The target is Hcp1, a type VI secretion system effector family protein.

Target sequence: MPMPCYLHLQGKQQGKIEGSCSIKGREGTIQVQAFDYAVELPKNPQTGLPTGRRVHNPIMITKEIDKSSPKLFQALCTGEQMSKVTLDWYRINPQGKEEKYYTTELENATVVSMRTWMPNVLRTEDRQMGHMEDVSFAFEKITVTWADGGISGEDSWNSPKS

Starting binder: DREEEERRARIEEVDHIMWEEYLAFLQQKFRENPESARNPRAAAREVAEWQEEFLRQNEERERELYARAQ

Structure prediction before any mutation:
């Protein structure tokens, strides 16, 4: 059964930016309904060989409008950096309980794009969706961690390789 | 070893300096390209091109900063 992930935000000016999640143990987080992130190497289309450094595309999330929305809007308009952005990923373990098994952490992340949208709620396939927004973050550092054993990978956005 | 930790710290400081300059550049690019700011999905290719432009424009400065940090 697919589960949402949950977002924590710490702004350098606004402090903790809370969402409206009320699930016990995840109160004040932002429930993330969709997530998109890619890191790519630019390539010569004729040779397939890399032509530049890796590019961390901004992370995009999709969420419902909630109490975090005005603060994220303000952060975009002012250029406020988040000192930390954390996504907690959950699964159902063999004992049938929800457990956090993976994390994505960003350091010095900035909201670079927001899009507010609503599907045509008069169409049957869309009538269950809420009022939505897409938010994208560019970031200086990213760390991803597999919880069991603390297996992690990290990168700074553009640091030259040795 | 403390010398290695100090060198790593200097390199991380340069990484952060370059990030702050790139962030200012990126934010200006979004201001100049409001279509990209309104469509996060379409912006990813443009961000890759803008990063390449920034690195090309700042190649000598980047080289100098990292050389001092070594």

Every structure and outcome described here is a computed prediction, and none rests on a binding measurement.

Q: The first trial makes V47M in helix 3 of the binder. What happens?

A: Predicted binding is about the same, and the mutation is dropped. Methionine rests on target Pro58 just as valine does, so its extra length finds no new partner. Elsewhere, binder Trp19 gains a hydrogen bond to target Gln81, while binder Ala44 leaves target Asn57.

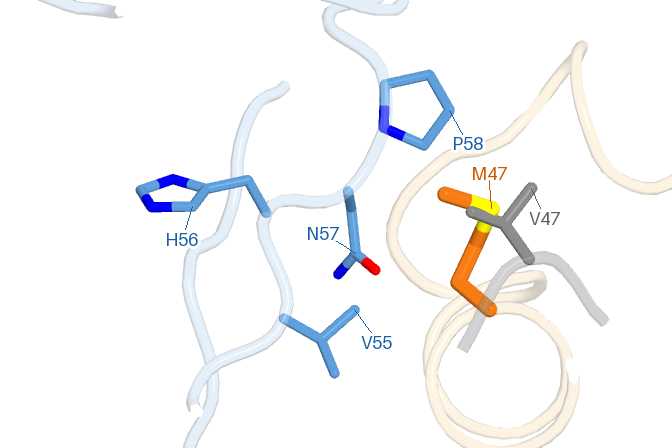
V47M beside target Val55, Asn57 and Pro58, with the old side chain gray, the new one orange and target residues blue. Here and below, any dashes link polar atoms that lie close in one sampled model; the text goes by what most predictions agree on, which may be fewer bonds.

Q: What does A44T, also in helix 3, do?

A: The modelled interaction hardly changes, so Ala44 stays. Threonine adds a hydroxyl and a methyl group but simply lies against target Asn57, as alanine does. Binder His16 loses its packing against target Glu140.

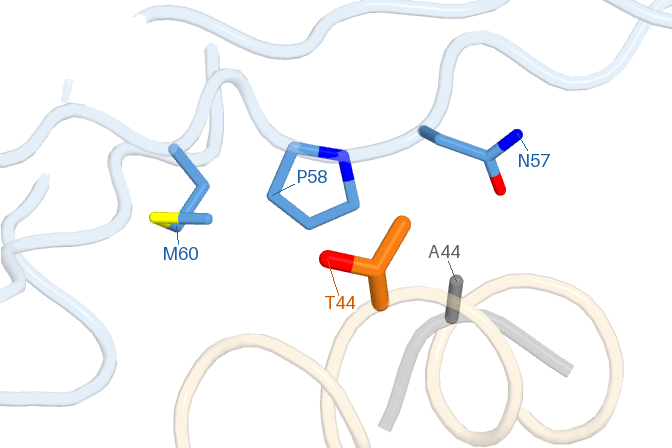
A44T with target Asn57, Pro58 and Met60.

Q: How does W19F/L23A/L55F, spanning helices 1 and 3, fare?

A: It is predicted to bind better and becomes the parent sequence. Binder Phe19 covers the same patch as tryptophan: target Ala138, Phe139, Glu140 and Trp157. Ala23 keeps target Thr110 but gives up Gln81. Phe55 extends leucine's contact with target Asn158 to Arg53 and Trp157, both good partners for an aromatic ring.

The pose also shifts. Binder Met18 reaches target Trp157, Leu26 reaches target Val112, and Gln27 hydrogen-bonds to the target's Val111 backbone, while binder Glu20, Pro40 and Arg41 lose contacts. Helix 1 may sit better with smaller side chains, but no single mutation can be credited.

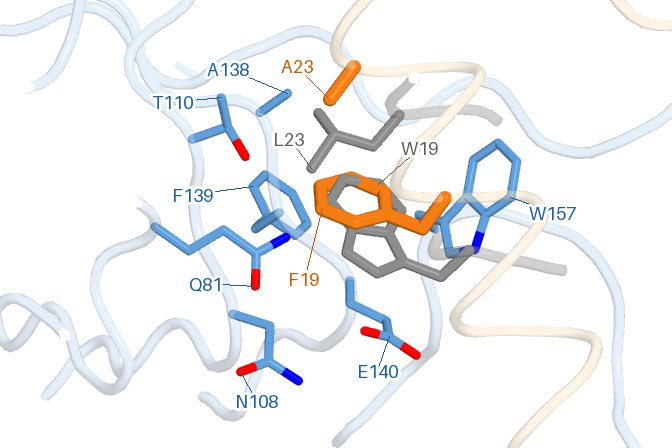
W19F and L23A with target Gln81, Thr110, Ala138, Phe139, Glu140 and Trp157.

Q: What follows from D15S/M18E/F19Q in helix 1?

A: The variant scores far below the parent sequence and cannot be placed reliably on the target. Binder Asp15 only grazes the surface, but Met18 and Phe19 both lie against target Trp157. Replacing them with polar residues probably removes important hydrophobic cover, although the individual effects are not separated.

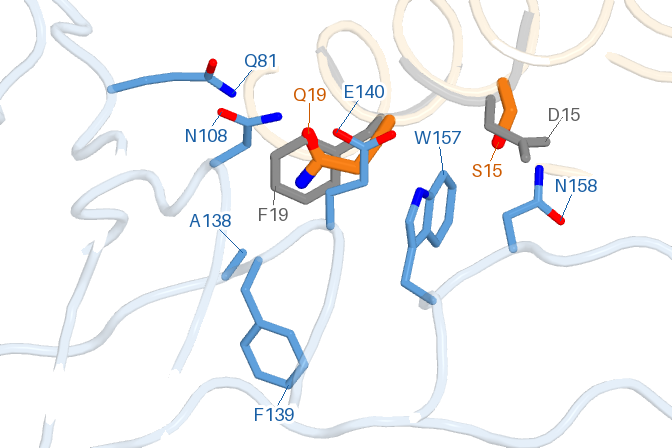
F19Q and D15S near target Ala138, Phe139, Glu140 and Trp157.

Q: What is the effect of L26P, further along helix 1?

A: It is expected to reduce affinity sharply, and no dependable binding pose emerges. Binder Leu26 normally sits against target Val112. Proline lacks both leucine's reach and the backbone NH that a helix needs, so it may spoil the contact and the helix together.

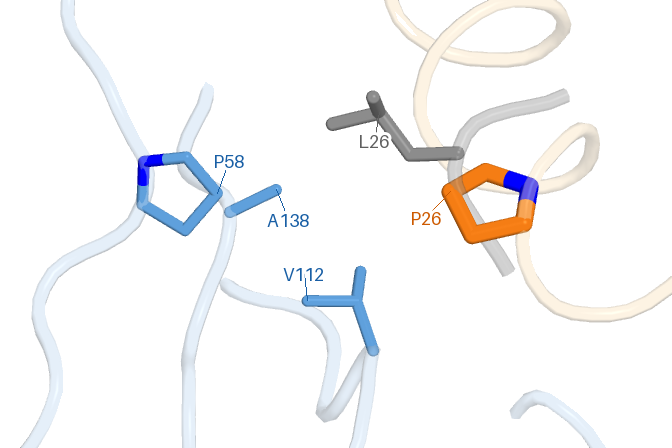
L26P with target Pro58, Val112 and Ala138.

Q: How does Q51L in helix 3 compare with the parent sequence?

A: The modelled interaction gets stronger, and Leu51 is carried forward. Glutamine hydrogen-bonds to the backbone of target Arg54 and touches Val55. Leucine keeps only the Val55 contact, which suggests that a nonpolar match is worth more here than that bond. Binder Tyr22 and Ala44 also gain hydrogen bonds, to target His56 and Asn57 respectively, and binder Asp15 meets target Lys161. Binder His16 and Ala48 lose some packing.

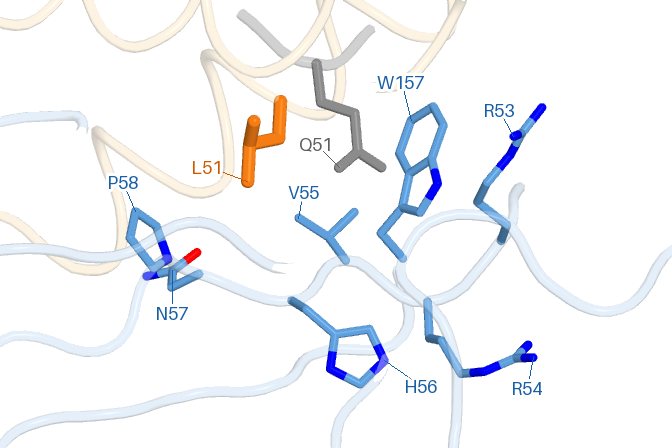
Q51L with target Arg54, Val55, His56 and Trp157.

Q: What does R41N do in the binder loop before helix 3?

A: Predicted binding becomes much weaker, so Arg41 remains. Either side chain merely brushes target Asp36, and binder Phe30 loses contact with target Pro58. These small differences do not account for so large a drop.

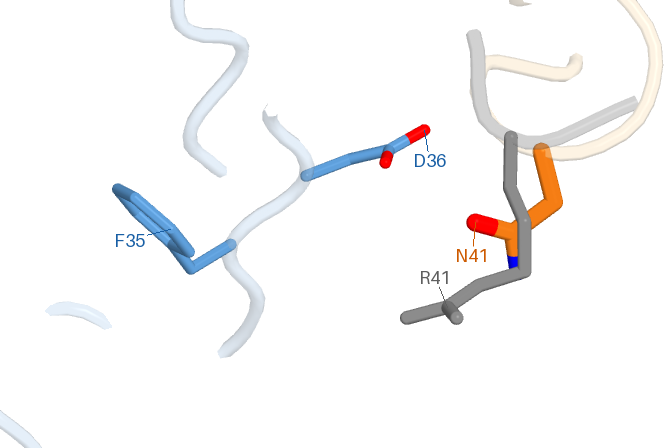
R41N near target Phe35 and Asp36.

Q: Y22F removes a hydroxyl group from helix 1. What is the result?

A: The variant is predicted to bind far worse and is set aside. The ring still lies on target Trp157, but can no longer hydrogen-bond to the backbone of target His56. Binder Asp15 also loses its salt bridge to target Lys161, and binder Phe30 leaves target Pro58. The hydroxyl appears to matter, though that particular bond need not be the reason.

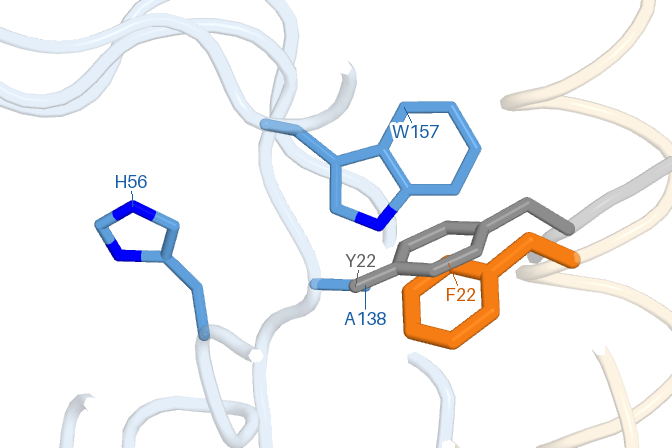
Y22F with target His56, Ala138 and Trp157.

Q: What comes of F30M in helix 1?

A: This design is predicted to bind more tightly, making it the new parent sequence. Methionine touches the same target residues as phenylalanine, Pro58, Val112 and Ser113, and its flexible chain may fit them more easily than a rigid ring. Binder His16, Ala48 and Leu51 gain packing on target Glu140, Val55 and Trp157, respectively. The gain comes despite losing the Tyr22 hydrogen bond and the Asp15 salt bridge, so neither looks essential.

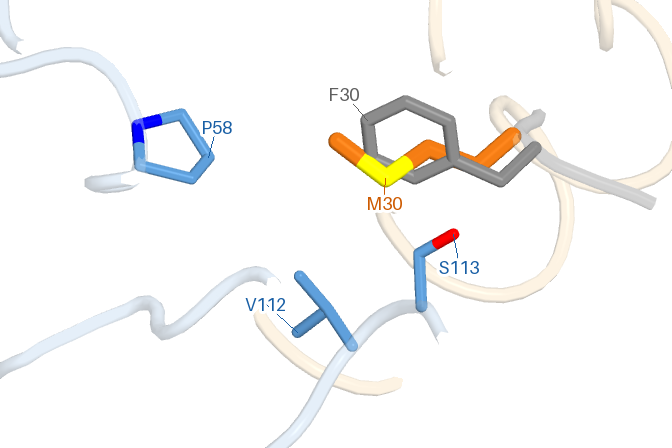
F30M with target Pro58, Val112 and Ser113.

Q: How does P40V/R41H/F55L, in the loop and helix 3, perform?

A: It scores well below the parent sequence, a large loss. Binder Pro40 sits against target Asp36 and Met60, whereas valine only skims Asn57, Pro58 and Ser136. His41 does meet target Asp36, but Leu55 retains only target Asn158, abandoning Arg53 and Trp157. Losing either the proline's rigidity or the aromatic ring could contribute.

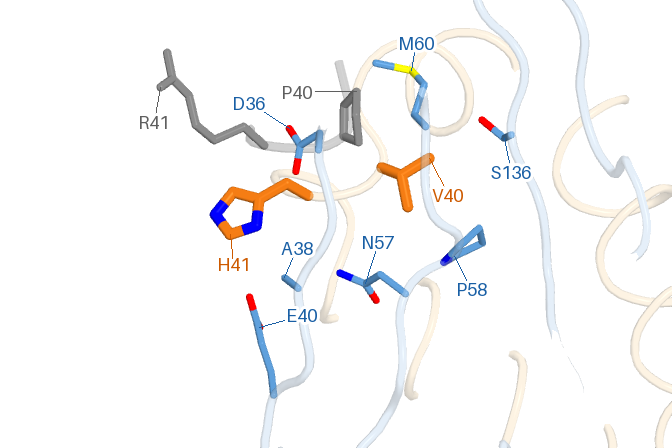
P40V and R41H with target Asp36, Asn57, Pro58, Met60 and Ser136.

Q: What happens with L26K/Q27K/V47H, in helices 1 and 3?

A: The modelled interaction gets far weaker, leaving the pose uncertain. In the parent sequence, binder Leu26 and Gln27 flank target Val112, Gln27 bonds to the target's Val111 backbone, and binder Val47 rests on target Asn57. Charged lysines are plausibly a poor match for the valine surface, but His47 may share the blame.

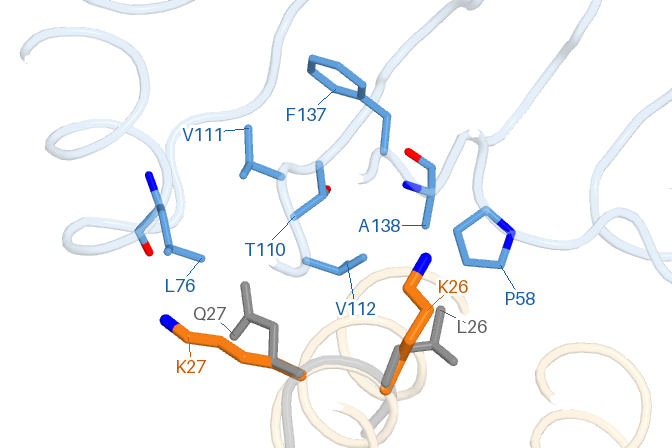
L26K and Q27K, overlaid on the parent pose, with target Thr110, Val111 and Val112.

Q: And H16K/R45H/A48Q, in the same two helices?

A: A large fall in affinity is predicted. Binder His16 hydrogen-bonds to target Glu140, yet lysine makes no lasting contact despite its complementary charge. Position 45 goes from grazing target Glu40 to having no stable partner. Gln48 touches target Pro42 in place of alanine's contacts with Glu40, Val55 and Asn57. The larger residue may hold helix 3 away, since binder Ala44 and Val47 also lose their contacts with target Asn57.

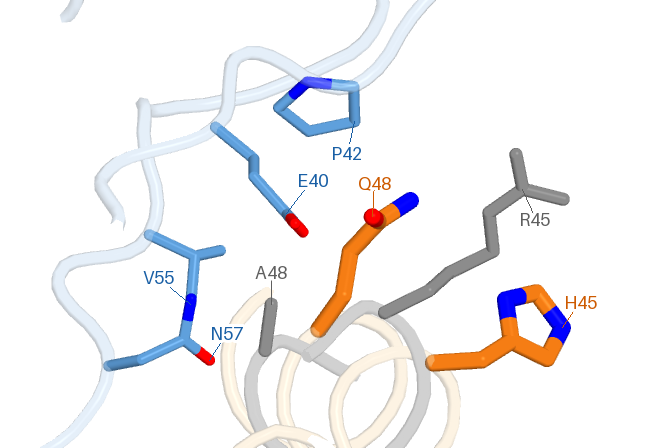
A48Q and R45H with target Glu40, Pro42, Val55 and Asn57.

Q: What does A23Y/Q27F/V47A do across helices 1 and 3?

A: It is predicted to bind much more weakly, without a trustworthy pose. Tyrosine may crowd the spot where binder Ala23 meets target Thr110. Phenylalanine cannot supply Gln27's side-chain hydrogen bonding near target Val111, and Ala47 has less reach toward target Asn57. Any of these could be responsible.

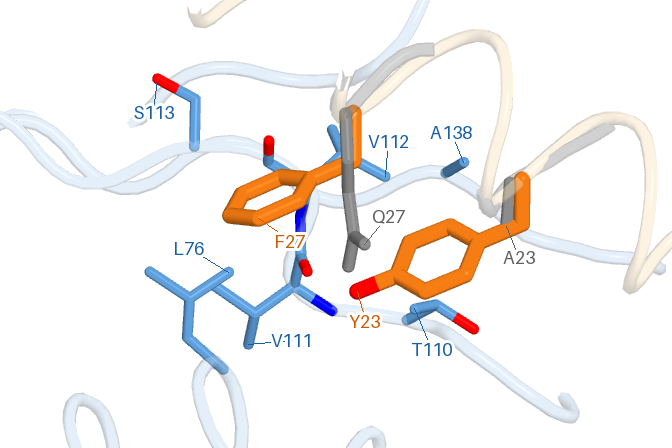
A23Y and Q27F, superimposed on the parent pose, with target Thr110, Val111 and Val112.

Q: How does L26N/R38H/L51R, one mutation in each helix, turn out?

A: Predicted binding is far worse, and the complex has no reliable arrangement. Histidine might ease the repulsion between binder Arg38 and target Arg115. However, the leucines against target Val112 and against target Val55 and Trp157 become polar and charged, respectively, which probably outweighs any relief.

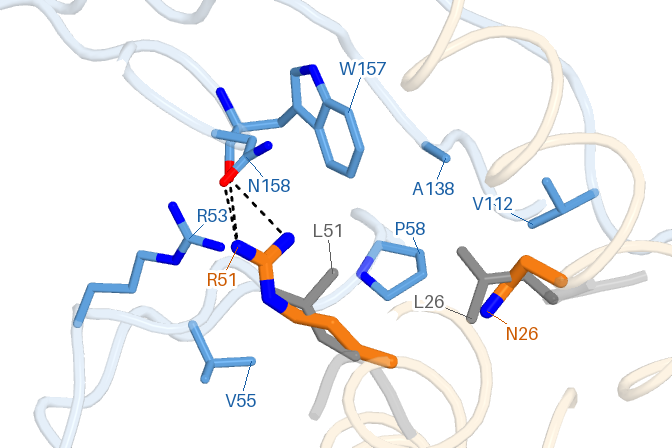
L51R and L26N near target Arg53, Val55, Val112 and Trp157.

Q: What does R41N do now that the parent sequence carries Met30?

A: Again it scores far below the parent sequence. This time asparagine hydrogen-bonds to the target backbone at Asp36, Ala38 and Pro58, and lies against Asp36 and Tyr37. Meanwhile, binder Ala48, Leu51 and Tyr66 lose contacts with target Asn57, Trp157 and Lys161, respectively. Since the mutation fares poorly with or without the new bonds, arginine may help in some less direct way, perhaps by shaping the loop.

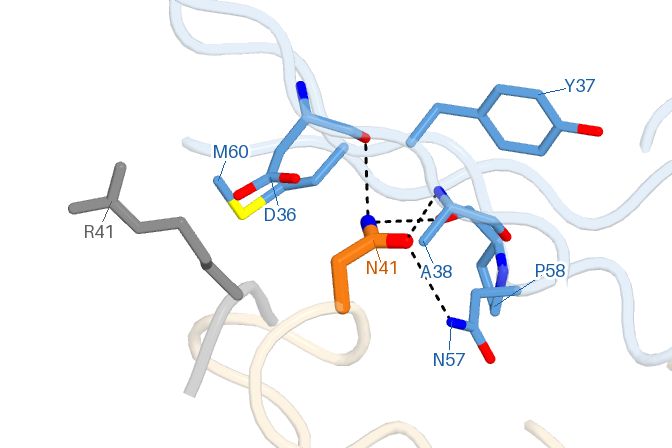
R41N with target Asp36, Tyr37, Ala38 and Pro58.

Q: How does A44T behave in the current parent sequence?

A: It is expected to reduce affinity greatly. Threonine touches target Glu40 and Asn57 and hydrogen-bonds to the latter. However, binder Ala48 loses its backbone bond to target Asn57, Met30 leaves target Pro58, and Leu51 leaves target Trp157. The same mutation was neutral in the starting design, so the fit that has developed since may leave less room for a branched side chain.

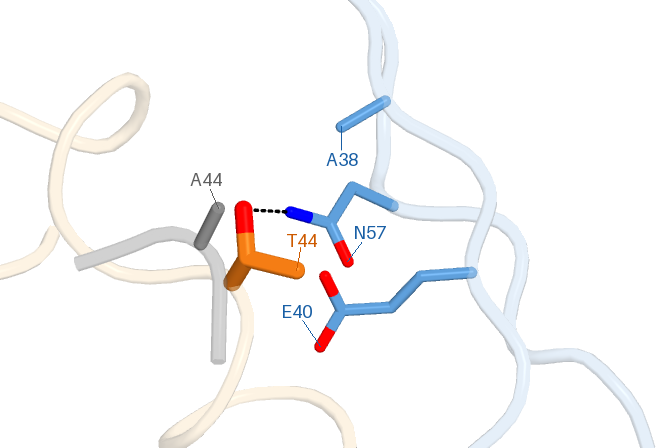
A44T with target Ala38, Glu40 and Asn57.

Q: What about Y22F in the Met30 background?

A: The modelled interaction is once more much weaker. Both rings lie on target Trp157, and here tyrosine has no bond to target His56 to lose, so that bond cannot explain both results. Binder Ala44 and Ala48 lose their backbone bonds to target Asn57, but the contacts do not show why the hydroxyl matters.

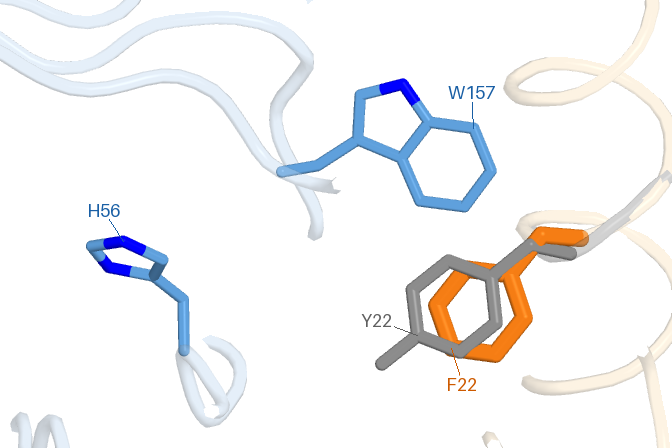
Y22F with target His56 and Trp157.

Q: What is the effect of A42R in helix 3?

A: The variant is predicted to bind far worse. Neither residue has a persistent target contact. Binder Met30 leaves target Pro58 as Val47 reaches it, and binder Ala44 and Ala48 lose their bonds to target Asn57. Any effect is presumably indirect.

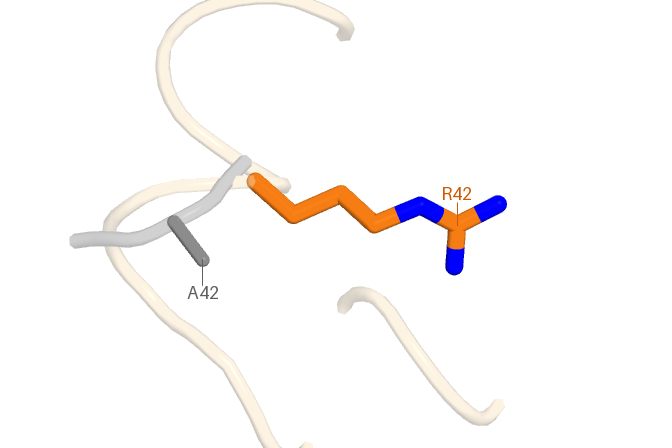
A42R, with no target residue close enough to be drawn.

Q: What does E20Q do in helix 1?

A: It scores below the parent sequence, which is retained. The mutation removes a negative charge, but both side chains only graze target Gln81. Binder Ala44 and Ala48 again lose their bonds to target Asn57, and Leu51 leaves target Trp157. Nothing at position 20 itself explains the decline.

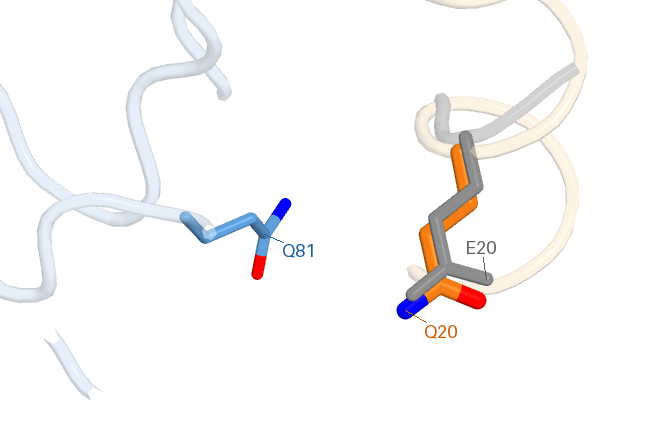
E20Q beside target Gln81.

The best design overall carries W19F/L23A/F30M/Q51L/L55F. It is predicted to bind far better than the starting design, and its interface is modelled with confidence.

Final binder: DREEEERRARIEEVDHIMFEEYAAFLQQKMRENPESARNPRAAAREVAEWLEEFFRQNEERERELYARAQ

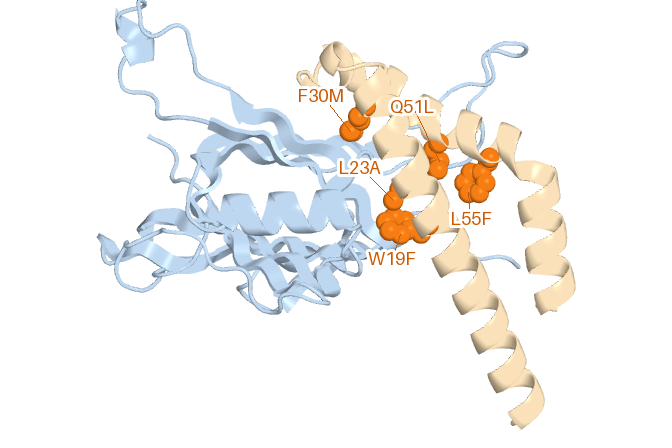
The final complex, with the target pale blue, the binder pale orange and side chains that differ from the start as orange spheres.

The predictions favor hydrophobic and aromatic side chains around target Trp157, supplied by binder Met18, Phe19, Tyr22, Leu51 and Phe55. A second patch, around target Val112 and Pro58, suits binder Leu26 and a flexible Met30. Single mutations support Tyr22, Met30 and Leu51 directly, whereas Phe19, Ala23 and Phe55 are supported only as a group.

Small residues are favored at close approaches: binder Ala23 at target Thr110, and binder Ala44 and Ala48 at target Asn57. Binder His16 and Gln27 provide hydrogen bonds to target Glu140 and the Val111 backbone. The models also prefer keeping binder Glu20, Arg41 and Ala42, although they scarcely touch the target, if at all.

The predictions argue against proline within helix 1, polar or charged replacements on the hydrophobic patches, and added bulk beside target Asn57. They also give no reward for new hydrogen bonds that come at the expense of packing elsewhere.